Designing a minibinder for a DUF3368 domain-containing protein

The target is a bacterial protein containing a DUF3368 domain, and the sequence used here may be just one domain of it.

Target sequence: MTSIWDAPPLITCARFRVDGQLVLDLVLGAGTIVIPEEVRQETVDAGLAGGYPDAVAIRERVAAGGVVVRRTSRLAEPLEQVLDAYRLHEGDKAVVRLSLQAPDADAVVTDDRLLFAVLHRCGCRALFLPDLVEAVVAQGAFGAGTGGRILRAIRPRLPAGFVEHSLRRLEGVI

Starting minibinder, 64 residues: DFKKFIKNLQKNPESMKKSEDFELIRRLLLLMLEDFLEEFGEEGFDEEEYEQFKFLKEFVRKRR

Predicted starting complex, target first:
Amino acid sequence: MTSIWDAPPLITCARFRVDGQLVLDLVLGAGTIVIPEEVRQETVDAGLAGGYPDAVAIRERVAAGGVVVRRTSRLAEPLEQVLDAYRLHEGDKAVVRLSLQAPDADAVVTDDRLLFAVLHRCGCRALFLPDLVEAVVAQGAFGAGTGGRILRAIRPRLPAGFVEHSLRRLEGVI
Amino acid sequence: DFKKFIKNLQKNPESMKKSEDFELIRRLLLLMLEDFLEEFGEEGFDEEEYEQFKFLKEFVRKRR
């Protein structure tokens, strides 16, 4: 599976471990993560300047090829004007550009409701991070028990209620 | 900023309608219309907001 990622879910996966493994590594076992250069600058360059260990972890996975960095081109000017009207960060706009310019990605991962809505209107398969964890479990990259432990580990970084439905599904309650 | 964007669109709507990407633009403007109503309509529109809402609503509905 190839998925395009916003900065926050990437940082989240680089901050937590489950069963001695970095969550980012468990996710990379299911496929390739693609990020626009702007997301790399935010997560790696800015993160290193701030002294964050997750920035080191992300940098290492970029160097190893699990996290692939791509550059984007500006969209046609009328469409750029529409995106500018939304209060999206430069990284978020870059995610939209990349999603439209690389339509063969299987999903786009974000924790931001506004970016999620924009991506959906663009015809992209937008996923919140818990949805991605469920998709990875369904793909067979790790079991539902591991998926549930991932969701519990990352819960503090996500909006209240985000993981609860996915946890219930993974644990067989629904 | 939605209000600034809509003011600019009111001045020159045809450039956006002629875009090769107009259908994608229209879908994004439908989202903007929903967000505009939610952000500015809860306590009632002022005169400018009402005119902007009406303009955007008409702009996204014309497909002929």
């Amino acid at each position: 599976m190839t998925s395009i990622w916003d900065a926050p879910p990437l940082i989240t996966c680089a901050r937590f471990r489950v069963d001695g493994q970095l969550v980012l590594d468990l996710v990379l076992g299911a496929g390739t993560i693609v990020i626009p250069e702007e997301v790399r600058q935010e997560t790696v360059d800015a993160g290193l300047a701030g002294g964050y260990p997750d920035a080191v972890a992300i940098r290492e996975r970029v160097a190893a090829g699990g996290v692939v960095v791509r550059r984007t081109s500006r969209l046609a000017e009328p469409l750029e004007q529409v995106l500018d009207a939304y209060r999206l960060h430069e990284g978020d706009k870059a995610v939209v550009r990349l999603s439209l310019q690389a339509p063969d990605a299987d999903a786009v991962v974000t924790d931001d409701r506004l970016l999620f809505a924009v991506l959906h209107r663009c015809g992209c398969r937008a996923l919140f991070l818990p949805d991605l964890v469920e998709a990875v479990v369904a793909q067979g990259a790790f079991g539902a028990g591991t998926g549930g432990r991932i969701l519990r580990a990352i819960r503090p970084r996500l909006p209240a209620g985000f993981v609860e439905h996915s946890l219930r599904r993974l644990e067989g309650v629904i | 900023d939605f209000k600034k964007f809509i003011k600019n669109l009111q001045k020159n709507p045809e450039s956006m309608k002629k875009s090769e990407d107009f259908e994608l633009i229209r879908r994004l403007l439908l989202l903007m219309l929903e967000d505009f109503l939610e952000e500015f309509g809860e306590e009632g529109f002022d005169e400018e907001e009402y005119e902007q809402f009406k303009f955007l609503k008409e702009f996204v509905r014309k497909r002929r």

The site is mostly helical, comprising the target's Ala76 to Arg87 stretch, Leu100, and the Leu114 to Cys122 stretch. Residues named here with numbers of 76 or higher are the target's, and the rest are the binder's. All structures and binding effects below are predicted by computer, not measured in a laboratory.

Each mutant is made from, and compared with, the reference: the best design so far, initially the starting one. Edits carry forward only when a mutant becomes the reference.

1. What follows from Phe2 to His with Leu24 to Ala? Phe2 rests on Ala85 and Tyr86, and Leu24 on Leu79, Leu100 and Cys122. The modelled interface deteriorates sharply, leaving no reliable binding pose. Both edits reduce nonpolar surface, and either could be responsible.

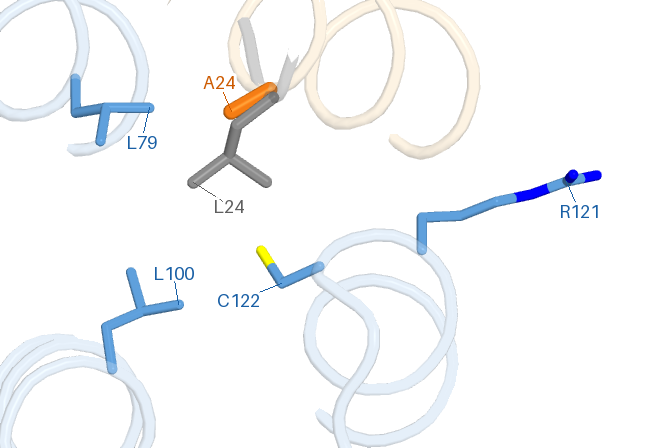
Leu24 to Ala near Leu79, Leu100, Arg121 and Cys122, with the old side chain gray, the new one orange and target residues blue. Only one of the repeated predictions is pictured each time, with dashes for its possible hydrogen bonds; the description keeps to bonds found in a majority of the models.

2. How does Ile25 to His fare, given that Ile25 lies against Pro78, Leu79 and Val82? The modelled interface deteriorates greatly, and the binder cannot be placed with confidence. A polar ring probably suits this hydrocarbon patch poorly.

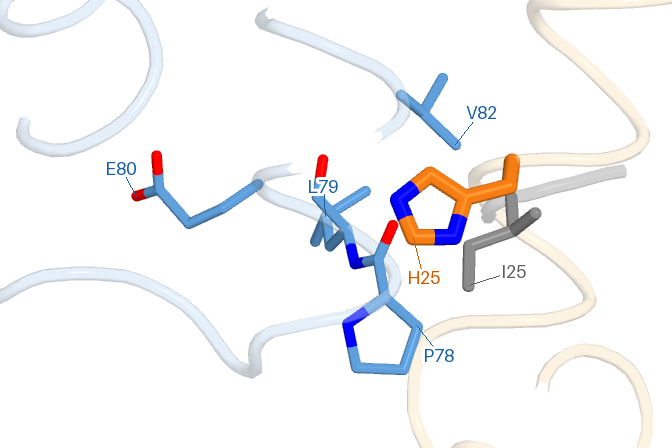
Ile25 to His, overlaid on the reference pose, near Pro78, Leu79 and Val82.

3. Met16 contacts Pro78 and Val82, while Asp21, in a loop, contacts Leu79. What do Met16 to Phe and Asp21 to Ile do? They bring a large deterioration in the modelled interface, with no dependable pose. Adding hydrophobic side chains is evidently not enough, though the two effects cannot be separated.

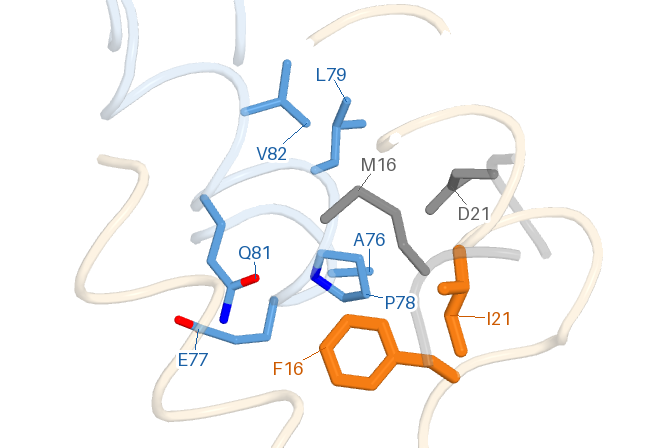
Met16 to Phe and Asp21 to Ile, overlaid on the reference pose, near Pro78, Leu79, Gln81 and Val82.

4. What about Phe2 to Trp with Leu31 to Lys? Phe2 meets Ala85 and Tyr86, and Leu31 sits among Tyr86, Ala117, Val118 and Arg121. The modelled interface deteriorates severely and the pose is uncertain. Lysine may put a charge in a largely nonpolar spot beside the positive Arg121, but the bulkier tryptophan could also contribute.

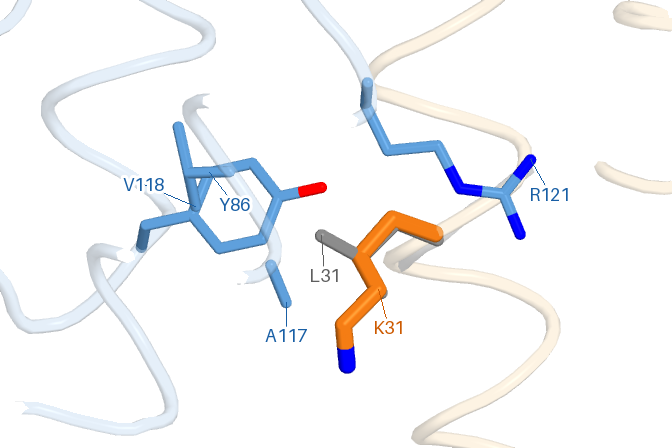
Leu31 to Lys near Tyr86, Ala117, Val118 and Arg121.

5. Phe5, in the first helix, covers Gln81, Val82 and Ala85, whereas Leu30, in the third, only grazes Arg121. What comes of Phe5 to Val with Leu30 to Asp? No trustworthy pose emerges, and the modelled interface deteriorates markedly. Valine may be too short to replace the ring, or aspartate may unsettle its helix.

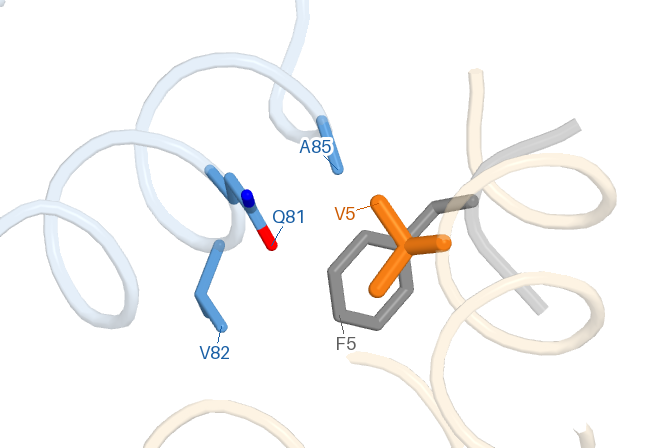
Phe5 to Val near Gln81, Val82 and Ala85.

6. What is the effect of Leu24 to Met with Leu31 to Ile? Leu24 touches Leu79, Leu100 and Cys122, and Leu31 touches Tyr86, Ala117, Val118 and Arg121. The modelled interface deteriorates steeply, without a credible pose. Both replacements are hydrophobic and similar in size to leucine, so shape probably matters at one or both positions.

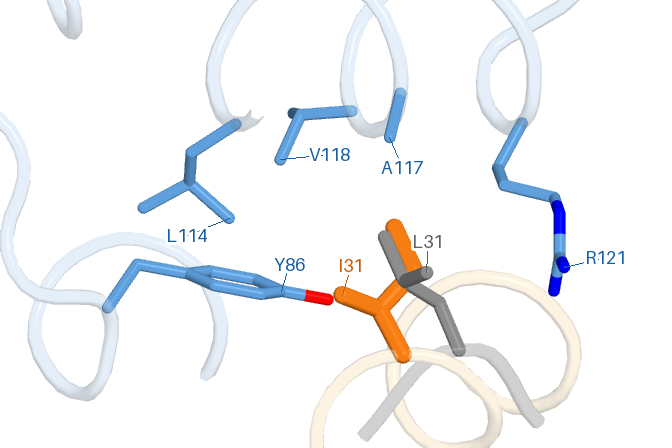
Leu31 to Ile near Tyr86, Ala117, Val118 and Arg121.

7. How do Phe2 to Leu, Lys4 to Glu and Arg27 to Asn work out? Phe2 lies on Ala85 and Tyr86, Lys4 has no lasting target contact, and Arg27 hydrogen-bonds to the backbone of Arg121. The modelled interface improves, making this mutant the reference. Leu2 just brushes Ala85, Glu4 stays clear, and Asn27 rests against Arg121. Removing a positive charge beside Arg121 may help, but no edit is tested alone.

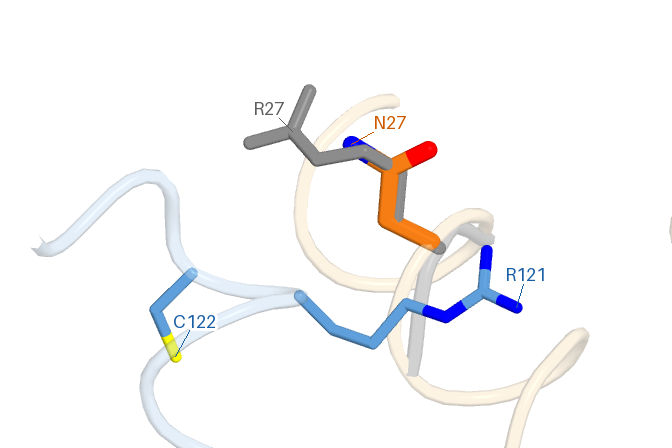
Arg27 to Asn near Arg121 and Cys122.

8. Asp35, in the third helix, scarcely reaches Tyr86 and Leu114. What does Asp35 to Met do? The modelled interface improves greatly, and the mutant becomes the reference. Met35 packs against both residues, and Leu28 gains packing with Tyr86, although Met32 loses its contacts there. A flexible nonpolar chain probably suits these neighbours better than a short, charged one.

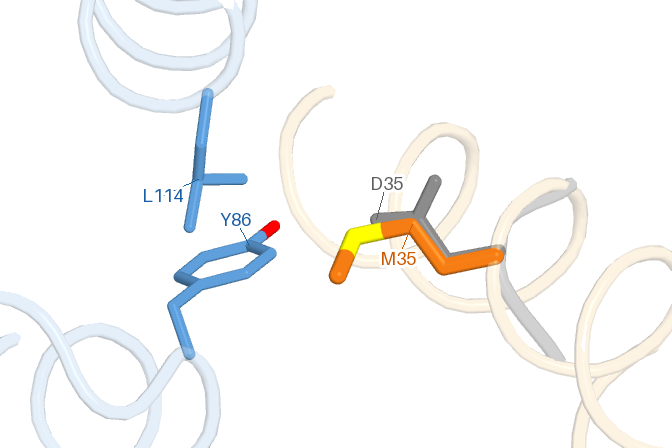
Asp35 to Met near Tyr86 and Leu114.

9. What happens with Phe5 to Leu, where the ring lies over Gln81, Val82 and Ala85? The modelled interface deteriorates sharply. Leu5 touches the same residues, and Met16, Ile25 and Asn27 even gain contacts, so the contacts do not explain the loss. A broad, flat ring may cover this surface more snugly.

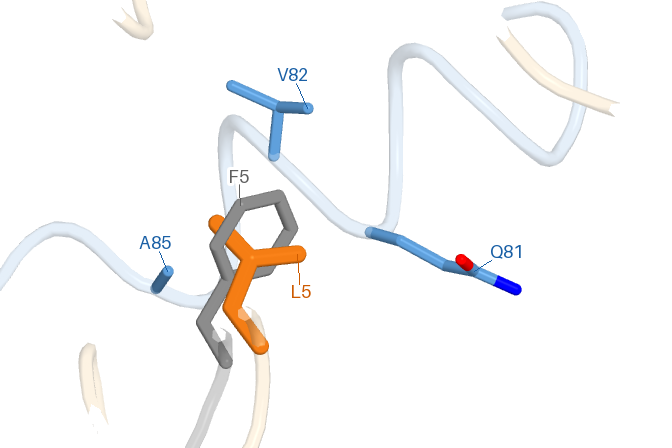
Phe5 to Leu near Gln81, Val82 and Ala85.

10. Where do Asp1 to Gly, Leu2 to Pro and Glu49 to Asp lead? Asp1 forms a backbone-to-backbone hydrogen bond with Ala85, Leu2 grazes Ala85, and Glu49 makes no steady target contact. The modelled interface deteriorates. Gly1 and Pro2 only skim Ala85 and Arg87, Asp49 stays clear, and Met32 regains its Tyr86 contacts. Losing the terminal hydrogen bond is one plausible cause.

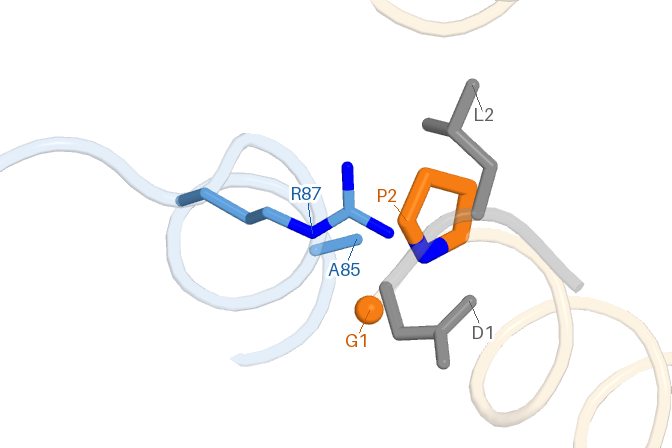
Asp1 to Gly and Leu2 to Pro near Ala85 and Arg87.

11. Phe5 contacts Gln81, Val82 and Ala85, while Ser15, in the second helix, has no regular partner on the target. How does Phe5 to Leu fare alongside Ser15 to Tyr? The deterioration in the modelled interface is large. Tyr15 reaches Pro78 and some other contacts form, but Leu5 misses Gln81, Asp1 loses its hydrogen bond and Met35 leaves Tyr86. Given mutant 9, Leu5 is the likelier cause.

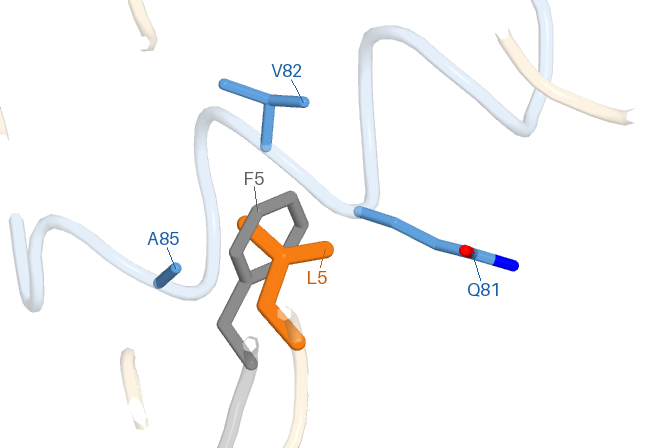
Phe5 to Leu near Gln81, Val82 and Ala85.

12. What results from Leu2 to Phe, Leu28 to Ala and Leu31 to Gln? Leu2 brushes Ala85, and Leu31 meets Tyr86, Ala117, Val118 and Arg121. Leu28 contacts Val82, Tyr86 and Cys122, and its backbone hydrogen-bonds to Tyr86. The modelled interface deteriorates drastically, with no reliable pose. Since the starting design accommodates Phe2, stripping nonpolar surface from the two central positions is the more probable reason.

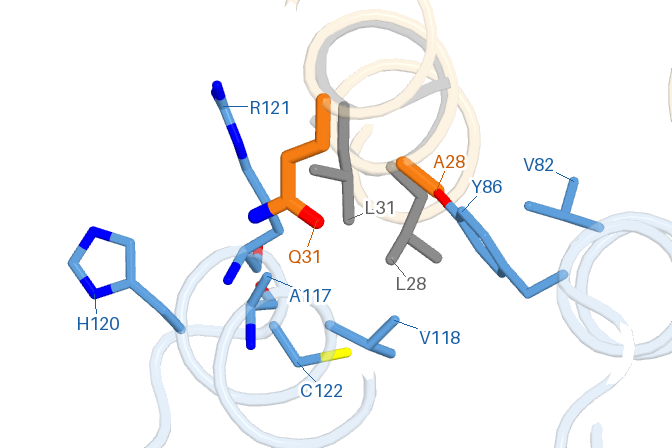
Leu28 to Ala and Leu31 to Gln, overlaid on the reference pose, near Val82, Tyr86, Val118, Arg121 and Cys122.

13. Leu29, in the third helix, touches Val82. What does Leu29 to Arg bring? The modelled interface deteriorates heavily, and the binder's placement becomes uncertain. A long, charged side chain may fit badly beside Val82 or disturb the binder's own packing.

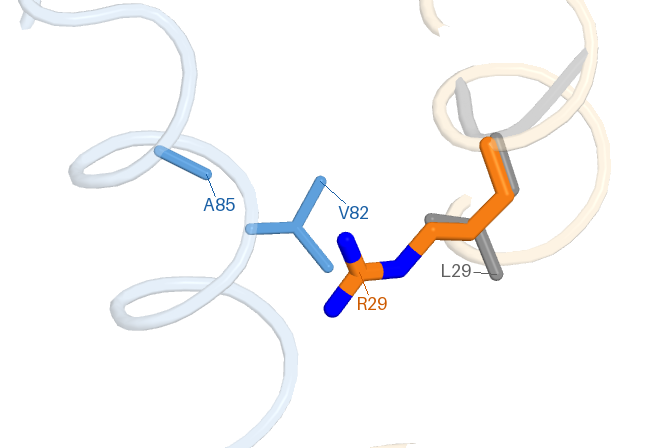
Leu29 to Arg near Val82 and Ala85.

14. What about Ser15 to Tyr with Met16 to Tyr? Ser15 lacks a steady target contact, and Met16 lies on Pro78 and Val82. Here the modelled interface improves, and both edits enter the reference. Both tyrosines pack against Pro78, and Tyr16 also keeps the Val82 contact and hydrogen-bonds to Gln81. Elsewhere, Ile25 regains Val82 and Met32 regains Tyr86. Aromatic rings often stack well on proline, and tyrosine adds a hydroxyl, though neither edit can claim the gain alone.

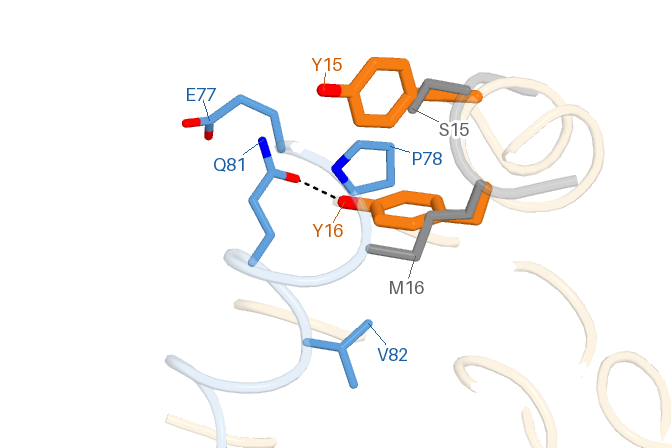
Ser15 to Tyr and Met16 to Tyr near Glu77, Pro78, Gln81 and Val82.

15. With Leu24 lying against Leu79, Leu100 and Cys122, how does Leu24 to Ile compare? The modelled interface is essentially unchanged, so the reference stays. Ile24 keeps Leu79 and Cys122 but loses Leu100, while Leu28 gains Arg121 and Leu29 loses Val82. This position seems to accept either branched side chain.

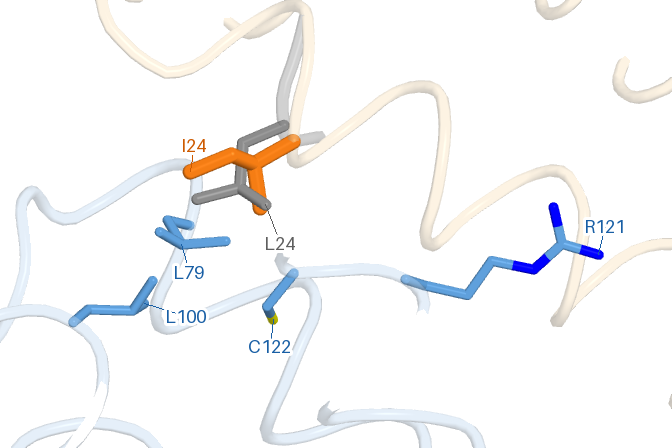
Leu24 to Ile near Leu79, Leu100 and Cys122.

16. Asp1 now has a salt bridge to Arg87 besides its backbone bond to Ala85, and Phe5 covers Gln81, Val82 and Ala85. What do Asp1 to Gly and Phe5 to Leu do together? The modelled interface deteriorates. Gly1 forms neither interaction, Leu5 keeps the ring's partners, and Leu29 loses Val82. The lost polar links and the missing ring may each play a part.

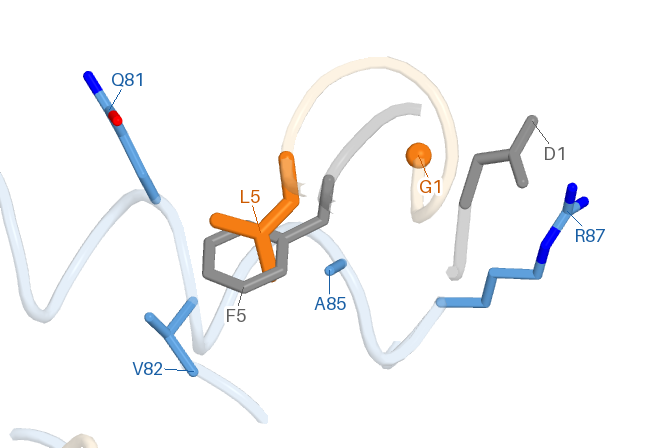
Asp1 to Gly and Phe5 to Leu near Gln81, Val82, Ala85 and Arg87.

17. What comes of Leu30 to Ala with Met32 to Ile, when Leu30 grazes Arg121 and Met32 rests on Tyr86? Together they make the modelled interface deteriorate. Both positions keep those contacts, but Asp1 loses its bond to Ala85, Asn27 leaves Arg121 and Leu28 leaves Val118. The binder may sit differently, through either edit.

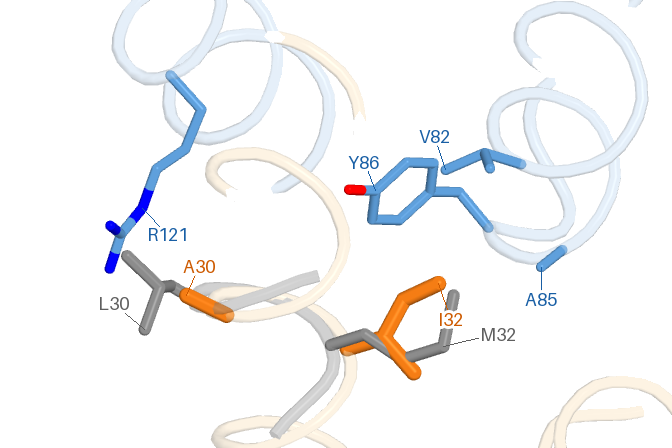
Leu30 to Ala and Met32 to Ile near Val82, Tyr86 and Arg121.

The best design overall is mutant 14, whose modelled interface is confidently placed and greatly improved over the start. It carries Phe2 to Leu, Lys4 to Glu, Ser15 to Tyr, Met16 to Tyr, Arg27 to Asn and Asp35 to Met.

Final sequence: DLKEFIKNLQKNPEYYKKSEDFELIRNLLLLMLEMFLEEFGEEGFDEEEYEQFKFLKEFVRKRR

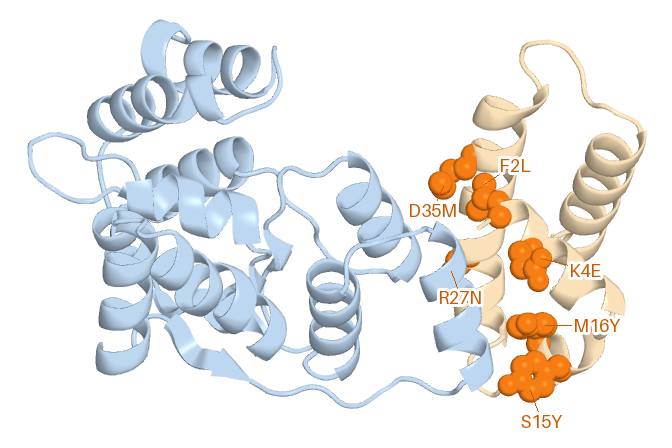
The final complex, with the target pale blue, the binder pale orange and side chains that differ from the start as orange spheres.

For this target, the predictions favor a nonpolar face on the binder's third helix: leucine or isoleucine at 24, Ile25 and Leu29 by Val82, and Leu28, Leu31 and Met32 around Tyr86. Methionine at 35, reaching Tyr86 and Leu114, gives the clearest single gain. They also favor the ring of Phe5 over Gln81, Val82 and Ala85, and the pair of tyrosines at 15 and 16 against Pro78. At the edges, the favored design pairs acidic residues with the target's arginines, Asp1 with Arg87 and Glu34 with Arg121 (the latter never varied), and has neutral Asn27 beside Arg121.

The predictions argue against histidine at 25, arginine at 29 and leucine at 5. Less certainly, because the edits come in groups, they discourage glycine at 1, alanine at 24 or 28, and replacing Leu31 even with isoleucine.